Design review: an antibody Fv against an AlpA family transcriptional regulator

This site on the AlpA family transcriptional regulator from Enterobacterales poses a mixed chemical problem. Its helices present leucines and tryptophans among lysines and arginines, beside a short loop with exposed backbone. A binder has to cover the nonpolar surface while leaving the polar groups either paired or in water.

Target sequence: MVTSNQPPAQDYPTLEDSIMTKNISLLDNQLVDMRFITKLTGLTDKWFYKLIKDELFPKPIKLGRSSRWKKSEVELWLQQRIADSRGH

Starting Fv: VH: QVQLVQSGAEVKKPGSSVKVSCKASGGSIRHWLLHWVRQAPGQGLEWMGGILVKFGAADYNQRFKGRVTITADESTSTAYMELSSLRSEDTAVYYCARLIHLFHIPSEDDYWGQGTLVTVSS VL: DIVMTQTPLSLSVTPGQPASISCRSSQSLLHILGYTMLHWYLQKPGQSPQLLIYFASKRASGVPDRFSGSGSGTDFTLKISRVEAEDVGVYYCMQALQMPLTFGQGTKLEIK

In silico complex, binder last:
């Protein structure tokens, strides 16, 4: 699992620092893989690889050879598609 | 209301290609996920593939891989499905459709074209 | 691929009587956002398919309330409380959980 995360290995930062609210928190900003994205959207991975290539989908976070995405960014992308569809 | 109007029936020889058009009137298809579904005579419905029109991103049912190309021209609100290397078993009615999906929920109905008969015979 | 199996494949009903059509999927159709991604279509003779029921139980716009859908997971049912002559055609279930989209084989409804 991402974020099997061990708190004791870290310094004890300030509240703002420890949360890193604008940067990354694996508890607050779950990372998801392509399998999650295809299950969420009902679309295939081929569609998303084209969108990533064309810079029309959130950029992946590379973890070695694996790609991950922030769940919040994926959900926002989907919400925008729904809003655009309804906005005619 | 939006209507999907498809090109007319076609008769084709084996080995040739067919390109069926699907034009939306009364609205834009820019933000649609548009599908192609076919129905051989006396048979059920078979999904062929779909396209996210805004992005030009298409994918296909694996059983047609290599023979189907789906494209769209949002400036004319028209989608296209091209099926190559035609065989007699490709004789079918071909529909374009916008189906209920997460992008099109909850207040929207499906839209289906009227269908295009493609007959493949020598 | 998710296999959709409909029963019966054919149904002959006296006008005014109920009809029931079953659909089974090879895996759960529950979406992670909580929607059941199962839809029912009617294809009247000579026409394009038309949506009857979406998300297993919601009636599409203009569909009479004699049509109802139920079920969850892998087992789904479409019911017509009182069949009318205009209800003839072929009924299909379809899953929209994942591509490829897949349909049941169809159930032909006829009037006795």
């Amino acid at each position: 699992m991402v974020t099997s995360n061990q708190p004791p290995a870290q310094d004890y930062p300030t509240l703002e620092d420890s949360i890193m609210t604008k940067n990354i928190s694996l508890l607050d900003n779950q990372l998801v893989d392509m399998r999650f994205i295809t299950k969420l959207t009902g679309l295939t991975d081929k569609w998303f690889y084209k969108l990533i290539k064309d810079e029309l989908f959130p950029k992946p976070i590379k973890l070695g050879r694996s790609s991950r995405w922030k769940k919040s960014e994926v959900e926002l992308w989907l919400q925008q598609r729904i809003a655009d569809s309804r906005g005619h | 209301q939006v209507q999907l109007v498809q090109s007319g029936a076609e008769v084709k020889k084996p080995g040739s290609s067919v390109k069926v058009s699907c034009k939306a009137s009364g609205g834009s298809i820019r933000h649609w996920l548009l599908h192609w579904v076919r129905q051989a005579p006396g048979q059920g419905l078979e999904w062929m593939g779909g396209i996210l029109v805004k992005f030009g991103a298409a994918d296909y049912n694996q059983r047609f891989k290599g023979r189907v190309t789906i494209t769209a021209d949002e400036s004319t609100s028209t989608a296209y499905m091209e099926l190559s290397s035609l065989r007699s078993e490709d004789t079918a009615v071909y529909y374009c459709a916008r189906l209920i999906h997460l992008f099109h929920i909850p207040s929207e109905d499906d839209y289906w074209g009227q269908g295009t008969l493609v007959t493949v015979s020598s | 691929d998710i296999v959709m199996t409909q029963t019966p494949l054919s149904l002959s009903v006296t006008p005014g009587q109920p009809a029931s059509i079953s659909c089974r999927s090879s895996q759960s159709l529950l979406h992670i956002l909580g929607y059941t991604m199962l839809h029912w279509y009617l294809q009247k003779p000579g026409q394009s398919p038309q949506l009857l029921i979406y998300f297993a139980s919601k009636r599409a716009s203009g569909v009479p309330d004699r049509f109802s859908g139920s079920g969850s997971g892998t087992d789904f049912t479409l019911k017509i409380s009182r069949v009318e002559a205009e209800d003839v055609g072929v009924y299909y279930c379809m899953q929209a959980l994942q591509m490829p989209l897949t349909f049941g084989q169809g159930t032909k409804l006829e009037i006795k």

All structures and binding outcomes here are computed, and none is measured. Binder residues carry H: for the heavy chain or L: for the light chain, and target residues have no prefix. Numbering is sequential along each chain. The template is the best design so far, initially the starting Fv.

1. The first design combines H:R98W and H:F103N in CDR-H3. H:R98 only grazes S85, while H:F103 lies against L43, W77, L78 and R81 and hydrogen-bonds to S85 through its backbone. Predicted binding is far weaker, and the template stays. No reliable pose emerges. Losing the ring's nonpolar contacts may matter, but so may the bulky new tryptophan.

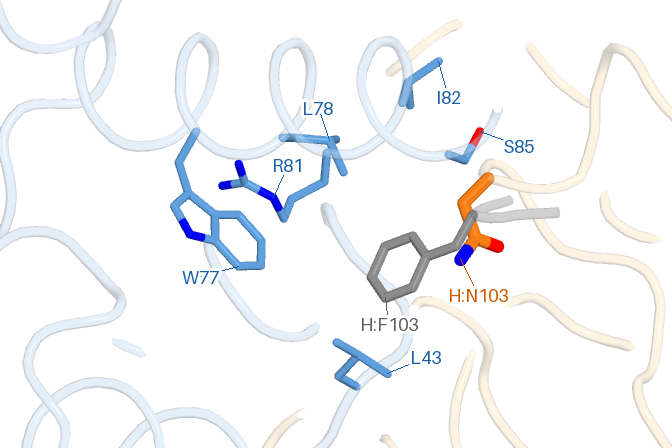
H:F103N, with the old side chain gray, the new one orange, and target residues L43, W77, L78, R81, I82 and S85 blue. Throughout, dashed lines are the polar contacts of just the one model drawn; the text counts only contacts that most of the models share.

2. H:G50N and H:F55S both alter CDR-H2. H:G50 sits just within reach of the target's W47, and H:F55 covers L51, L56, W77 and R81. This is a much poorer predicted binder and is set aside. Its placement is uncertain, so crowding near W47 and uncovering a hydrophobic patch remain only possible causes.

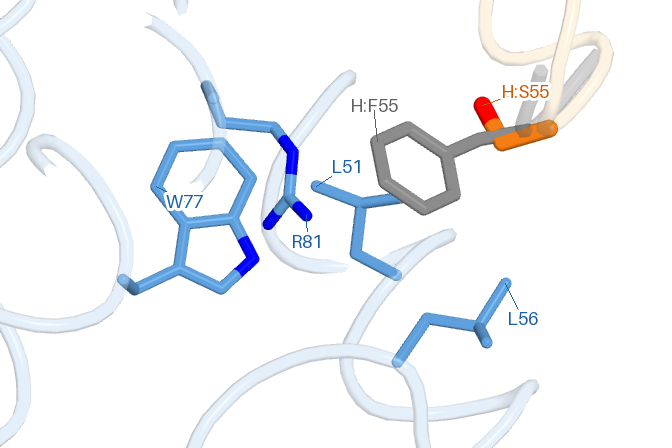
H:F55S, laid onto the template's pose, near L51, L56, W77 and R81.

3. H:R98S comes with H:L102I. The arginine skims S85, and the leucine lightly touches L40, T41 and I82. The pair is predicted to strengthen binding and enters the template. In a shifted pose, H:I102 rests on L78 and H:H101 on G42, while H:S98 has no lasting contact and H:F55 leaves W77. Isoleucine's branching may fit the helix better, though neither swap can be credited alone.

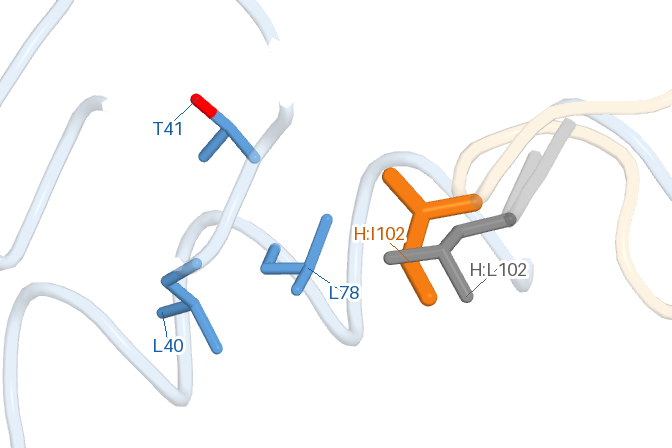
H:L102I near L40, T41 and L78, with the old binder laid onto the new pose.

4. L:L97I changes a CDR-L3 residue that brushes G42. Predicted binding is about the same, and the swap is not kept. The pose moves, but isoleucine remains just as marginal to G42, which suggests that branching matters little here.

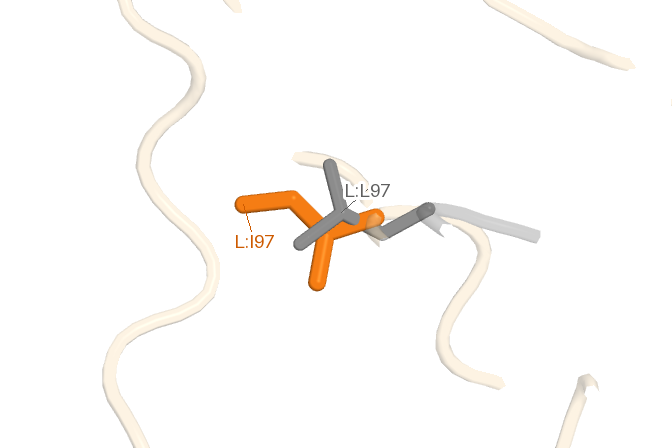
L:L97I, with no target residue close enough to draw.

5. H:F103L replaces the ring lying against L43, W77, L78 and R81. Predicted binding is stronger, and this becomes the template. Leucine gives up W77 but keeps L43, L78 and R81. The ring is evidently dispensable, and a smaller side chain may sit more easily between loop and helix.

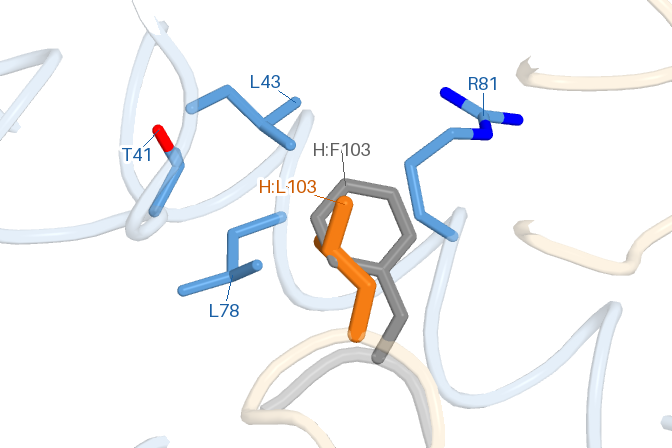
H:F103L among T41, L43, L78 and R81, with the old binder laid onto the new pose.

6. H:H101Q and H:L103D replace a histidine resting on G42 and the leucine touching L43, L78 and R81. Together they are predicted to weaken binding and are dropped. The pose shifts and glutamine hardly reaches G42. Aspartate forms a salt bridge with R81 but loses L43 and L78. The ion pair may not repay the cost of stripping water from a charge in nonpolar surroundings, although the histidine's loss could also contribute.

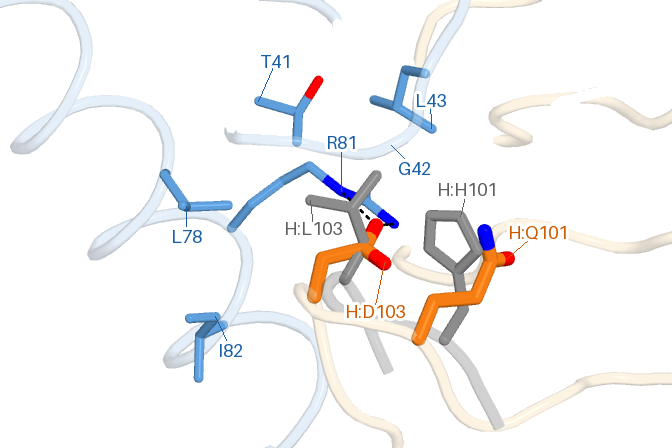
H:L103D and H:H101Q with T41, G42, L43, L78, R81 and I82.

7. H:G50K is paired with H:P106E. The glycine makes glancing contact with the target's W47, as the proline does with R86. The combination is predicted to be very harmful, so the template stands. The complex cannot be modelled with confidence. As in design 2, position H:50 gains a side chain for which there may be no room.

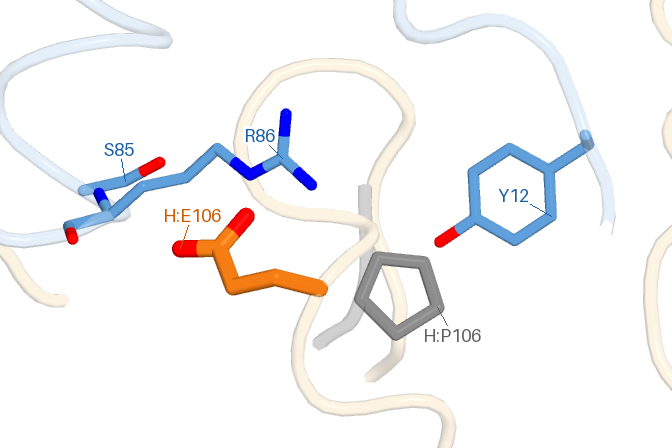
H:P106E, laid onto the template's pose, near Y12, S85 and R86.

8. In the light chain, L:F55L changes a CDR-L2 residue with no steady partner on the target, and L:L97Y changes the leucine bordering G42. The result is a poorer predicted binder and is not kept. L:L55 stays off the target and L:Y97 only brushes G42, so the contacts do not explain the loss.

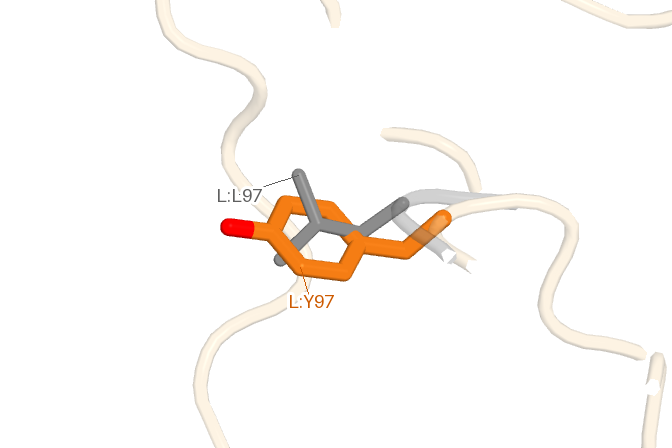
L:L97Y, with no target residue near enough to show.

9. H:F55S now accompanies H:S107L. The phenylalanine covers L51, L56 and R81, whereas H:S107 in CDR-H3 has no persistent contact. Predicted binding is weaker, and the template is unchanged. H:S55 makes a backbone hydrogen bond to K50, H:L107 grazes R86, and H:L52 picks up L51. These gains probably fail to replace the ring's broad nonpolar surface, though the two swaps are not separated.

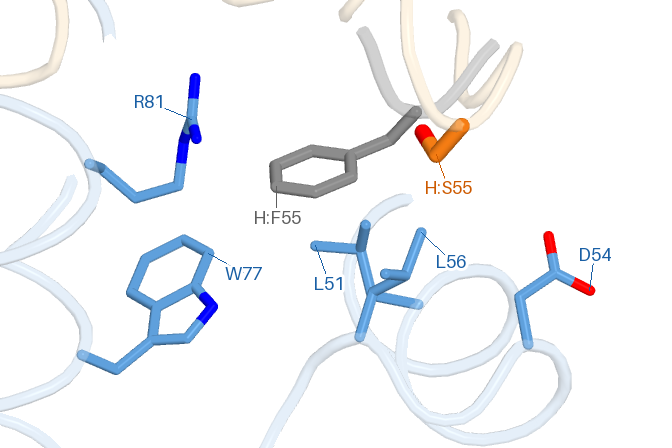
H:F55S beside L51, D54, L56, W77 and R81.

10. H:L103S puts a small polar residue where leucine meets L43, L78 and R81. The swap is predicted to be helpful and is carried forward. Serine still touches L43, hydrogen-bonds to the T41 backbone and bonds to R81 through its own backbone. Elsewhere, H:H31 and H:A57 gain backbone hydrogen bonds to R81 and W47, respectively, and H:K54 no longer lies near the like charge of R81. Better polar pairing plausibly outweighs the lost packing.

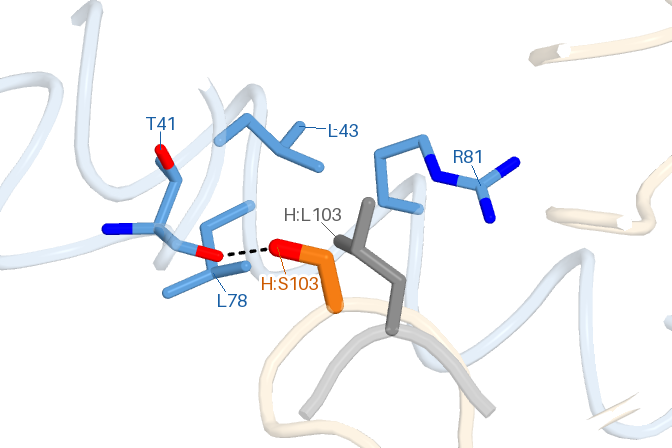
H:L103S with T41, L43, L78 and R81.

11. H:S98R and H:P106L replace a serine with no regular target contact and a proline at the edge of S85 and R86. The pair is predicted to be harmless but brings no gain, and the template stays. H:L106 lies against I82 and R86, and H:R98 skims H88. H:S103 loses its contacts with T41, L43 and R81, so gains and losses may cancel.

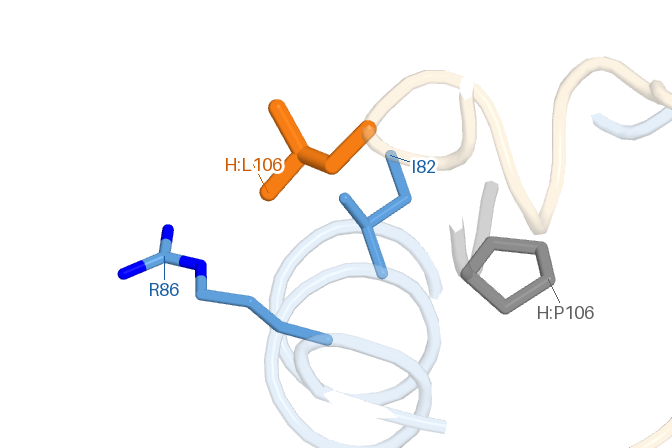
H:P106L near I82 and R86, with the old binder laid onto the new pose.

12. H:G50K is tried with H:P106Q. The glycine lightly touches the target's W47, and the proline S85 and R86. Predicted binding is far weaker, and both swaps are discarded. There is no dependable pose to inspect. Designs 2, 7 and 12 together suggest that H:50 must stay small, although each includes a second swap.

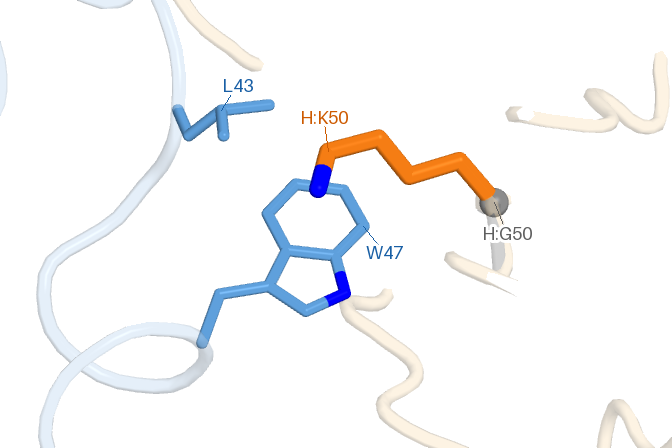
H:G50K, laid onto the template's pose, beside the target's L43 and W47.

13. H:P106L alone replaces the proline bordering S85 and R86. It is predicted to weaken binding and is not adopted. Leucine settles on S85 without engaging I82, and H:S103 loses its hydrogen bond to the T41 backbone. Proline's rigidity may help hold that serine in place. Comparison with design 11 suggests that H:R98 offsets the loss there.

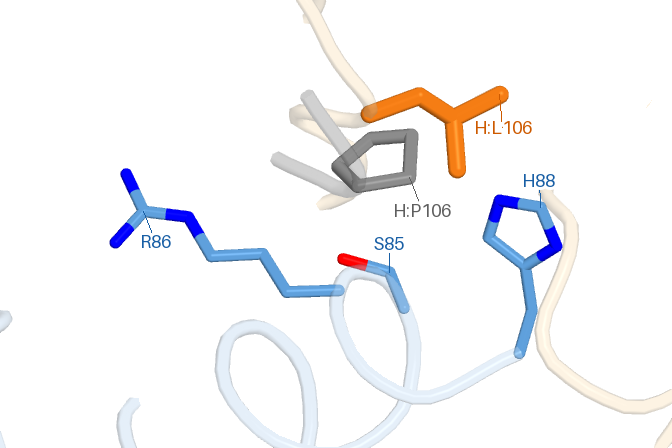
H:P106L with S85, R86 and H88.

14. H:S103L is combined with H:P106L. The serine bonds to T41 and R81 and touches L43, while the proline just reaches S85 and R86. This is a better predicted binder and becomes the template. H:L103 contacts L43, L78 and R81, with a backbone hydrogen bond to S85. H:L106 meets I82 and H:W32 gains H88, although H:K54 is again near R81. Only H:P106L separates this design from design 5, so it is predicted to help alongside H:L103 and to harm alongside H:S103. Leucine packing may tolerate a changed loop better than serine's directional bonds do.

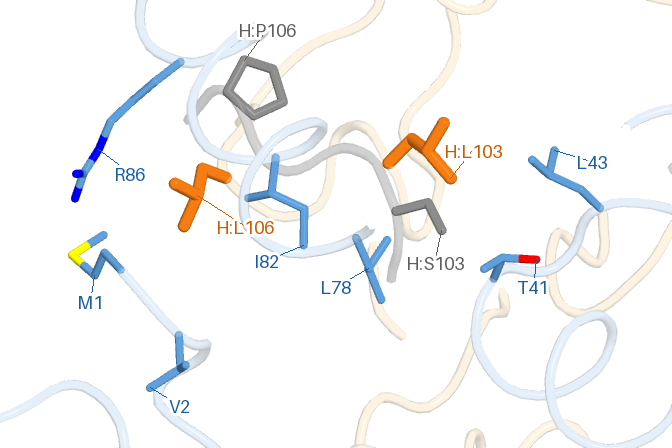
H:S103L and H:P106L with target residues including T41, L43, L78, I82 and R86.

15. L:L33M alters a CDR-L1 leucine lying against L40. Predicted binding is essentially unchanged, and the template is retained. Methionine makes the same contact, so either nonpolar side chain appears to serve.

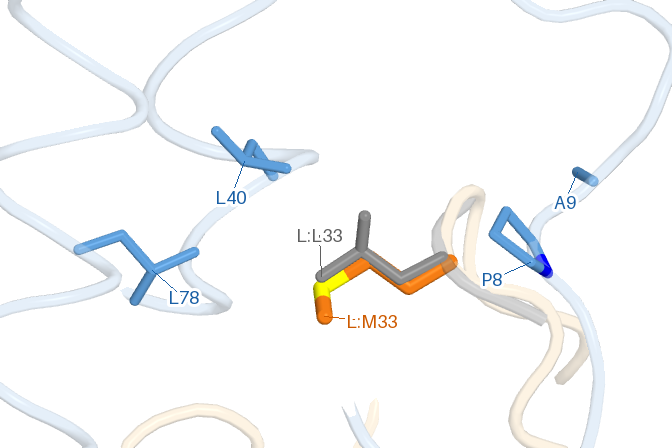
L:L33M near P8, A9, L40 and L78.

Design 14 is the best overall and a far better predicted binder than the start, with a confidently modelled interface. It carries H:R98S, H:L102I, H:F103L and H:P106L.

Final Fv: VH: QVQLVQSGAEVKKPGSSVKVSCKASGGSIRHWLLHWVRQAPGQGLEWMGGILVKFGAADYNQRFKGRVTITADESTSTAYMELSSLRSEDTAVYYCASLIHILHILSEDDYWGQGTLVTVSS VL: DIVMTQTPLSLSVTPGQPASISCRSSQSLLHILGYTMLHWYLQKPGQSPQLLIYFASKRASGVPDRFSGSGSGTDFTLKISRVEAEDVGVYYCMQALQMPLTFGQGTKLEIK

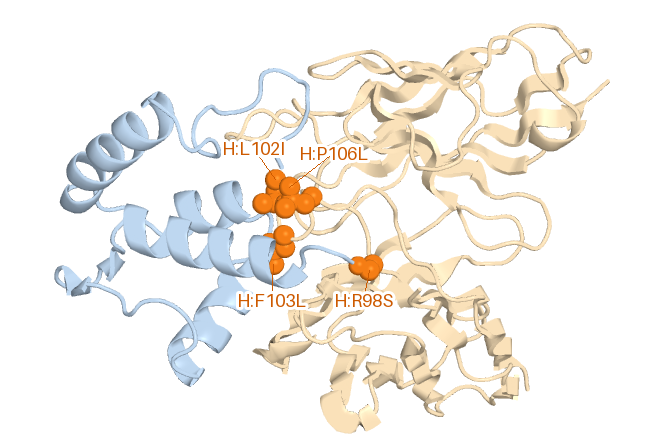
The final complex, with the target pale blue, the binder pale orange and side chains that differ from the start as orange spheres.

The predictions favor an aliphatic CDR-H3 face, with H:I102 on T41 and L78, H:L103 on L43, L78 and R81, and H:I105 and H:L106 on I82. Positions H:103 and H:106 are best chosen together: serine is preferred at H:103 when H:106 is proline, and leucine when H:106 is leucine.

Around this face, the favored design keeps the aromatic H:F55 over L51 and L56 and H:H101 against G42. Nonpolar H:W47, H:L52 and L:M99 surround the target's W47, and L:I32 and L:L33 cover L40, with methionine tolerated at L:33. H:D59 hydrogen-bonds to T44, and L:H31 to the backbone of K39 and L40, though no swap tests either.

The predictions argue most strongly against enlarging H:G50, and also against serine at H:55 or aspartate at H:103. Each of these warnings rests on paired swaps.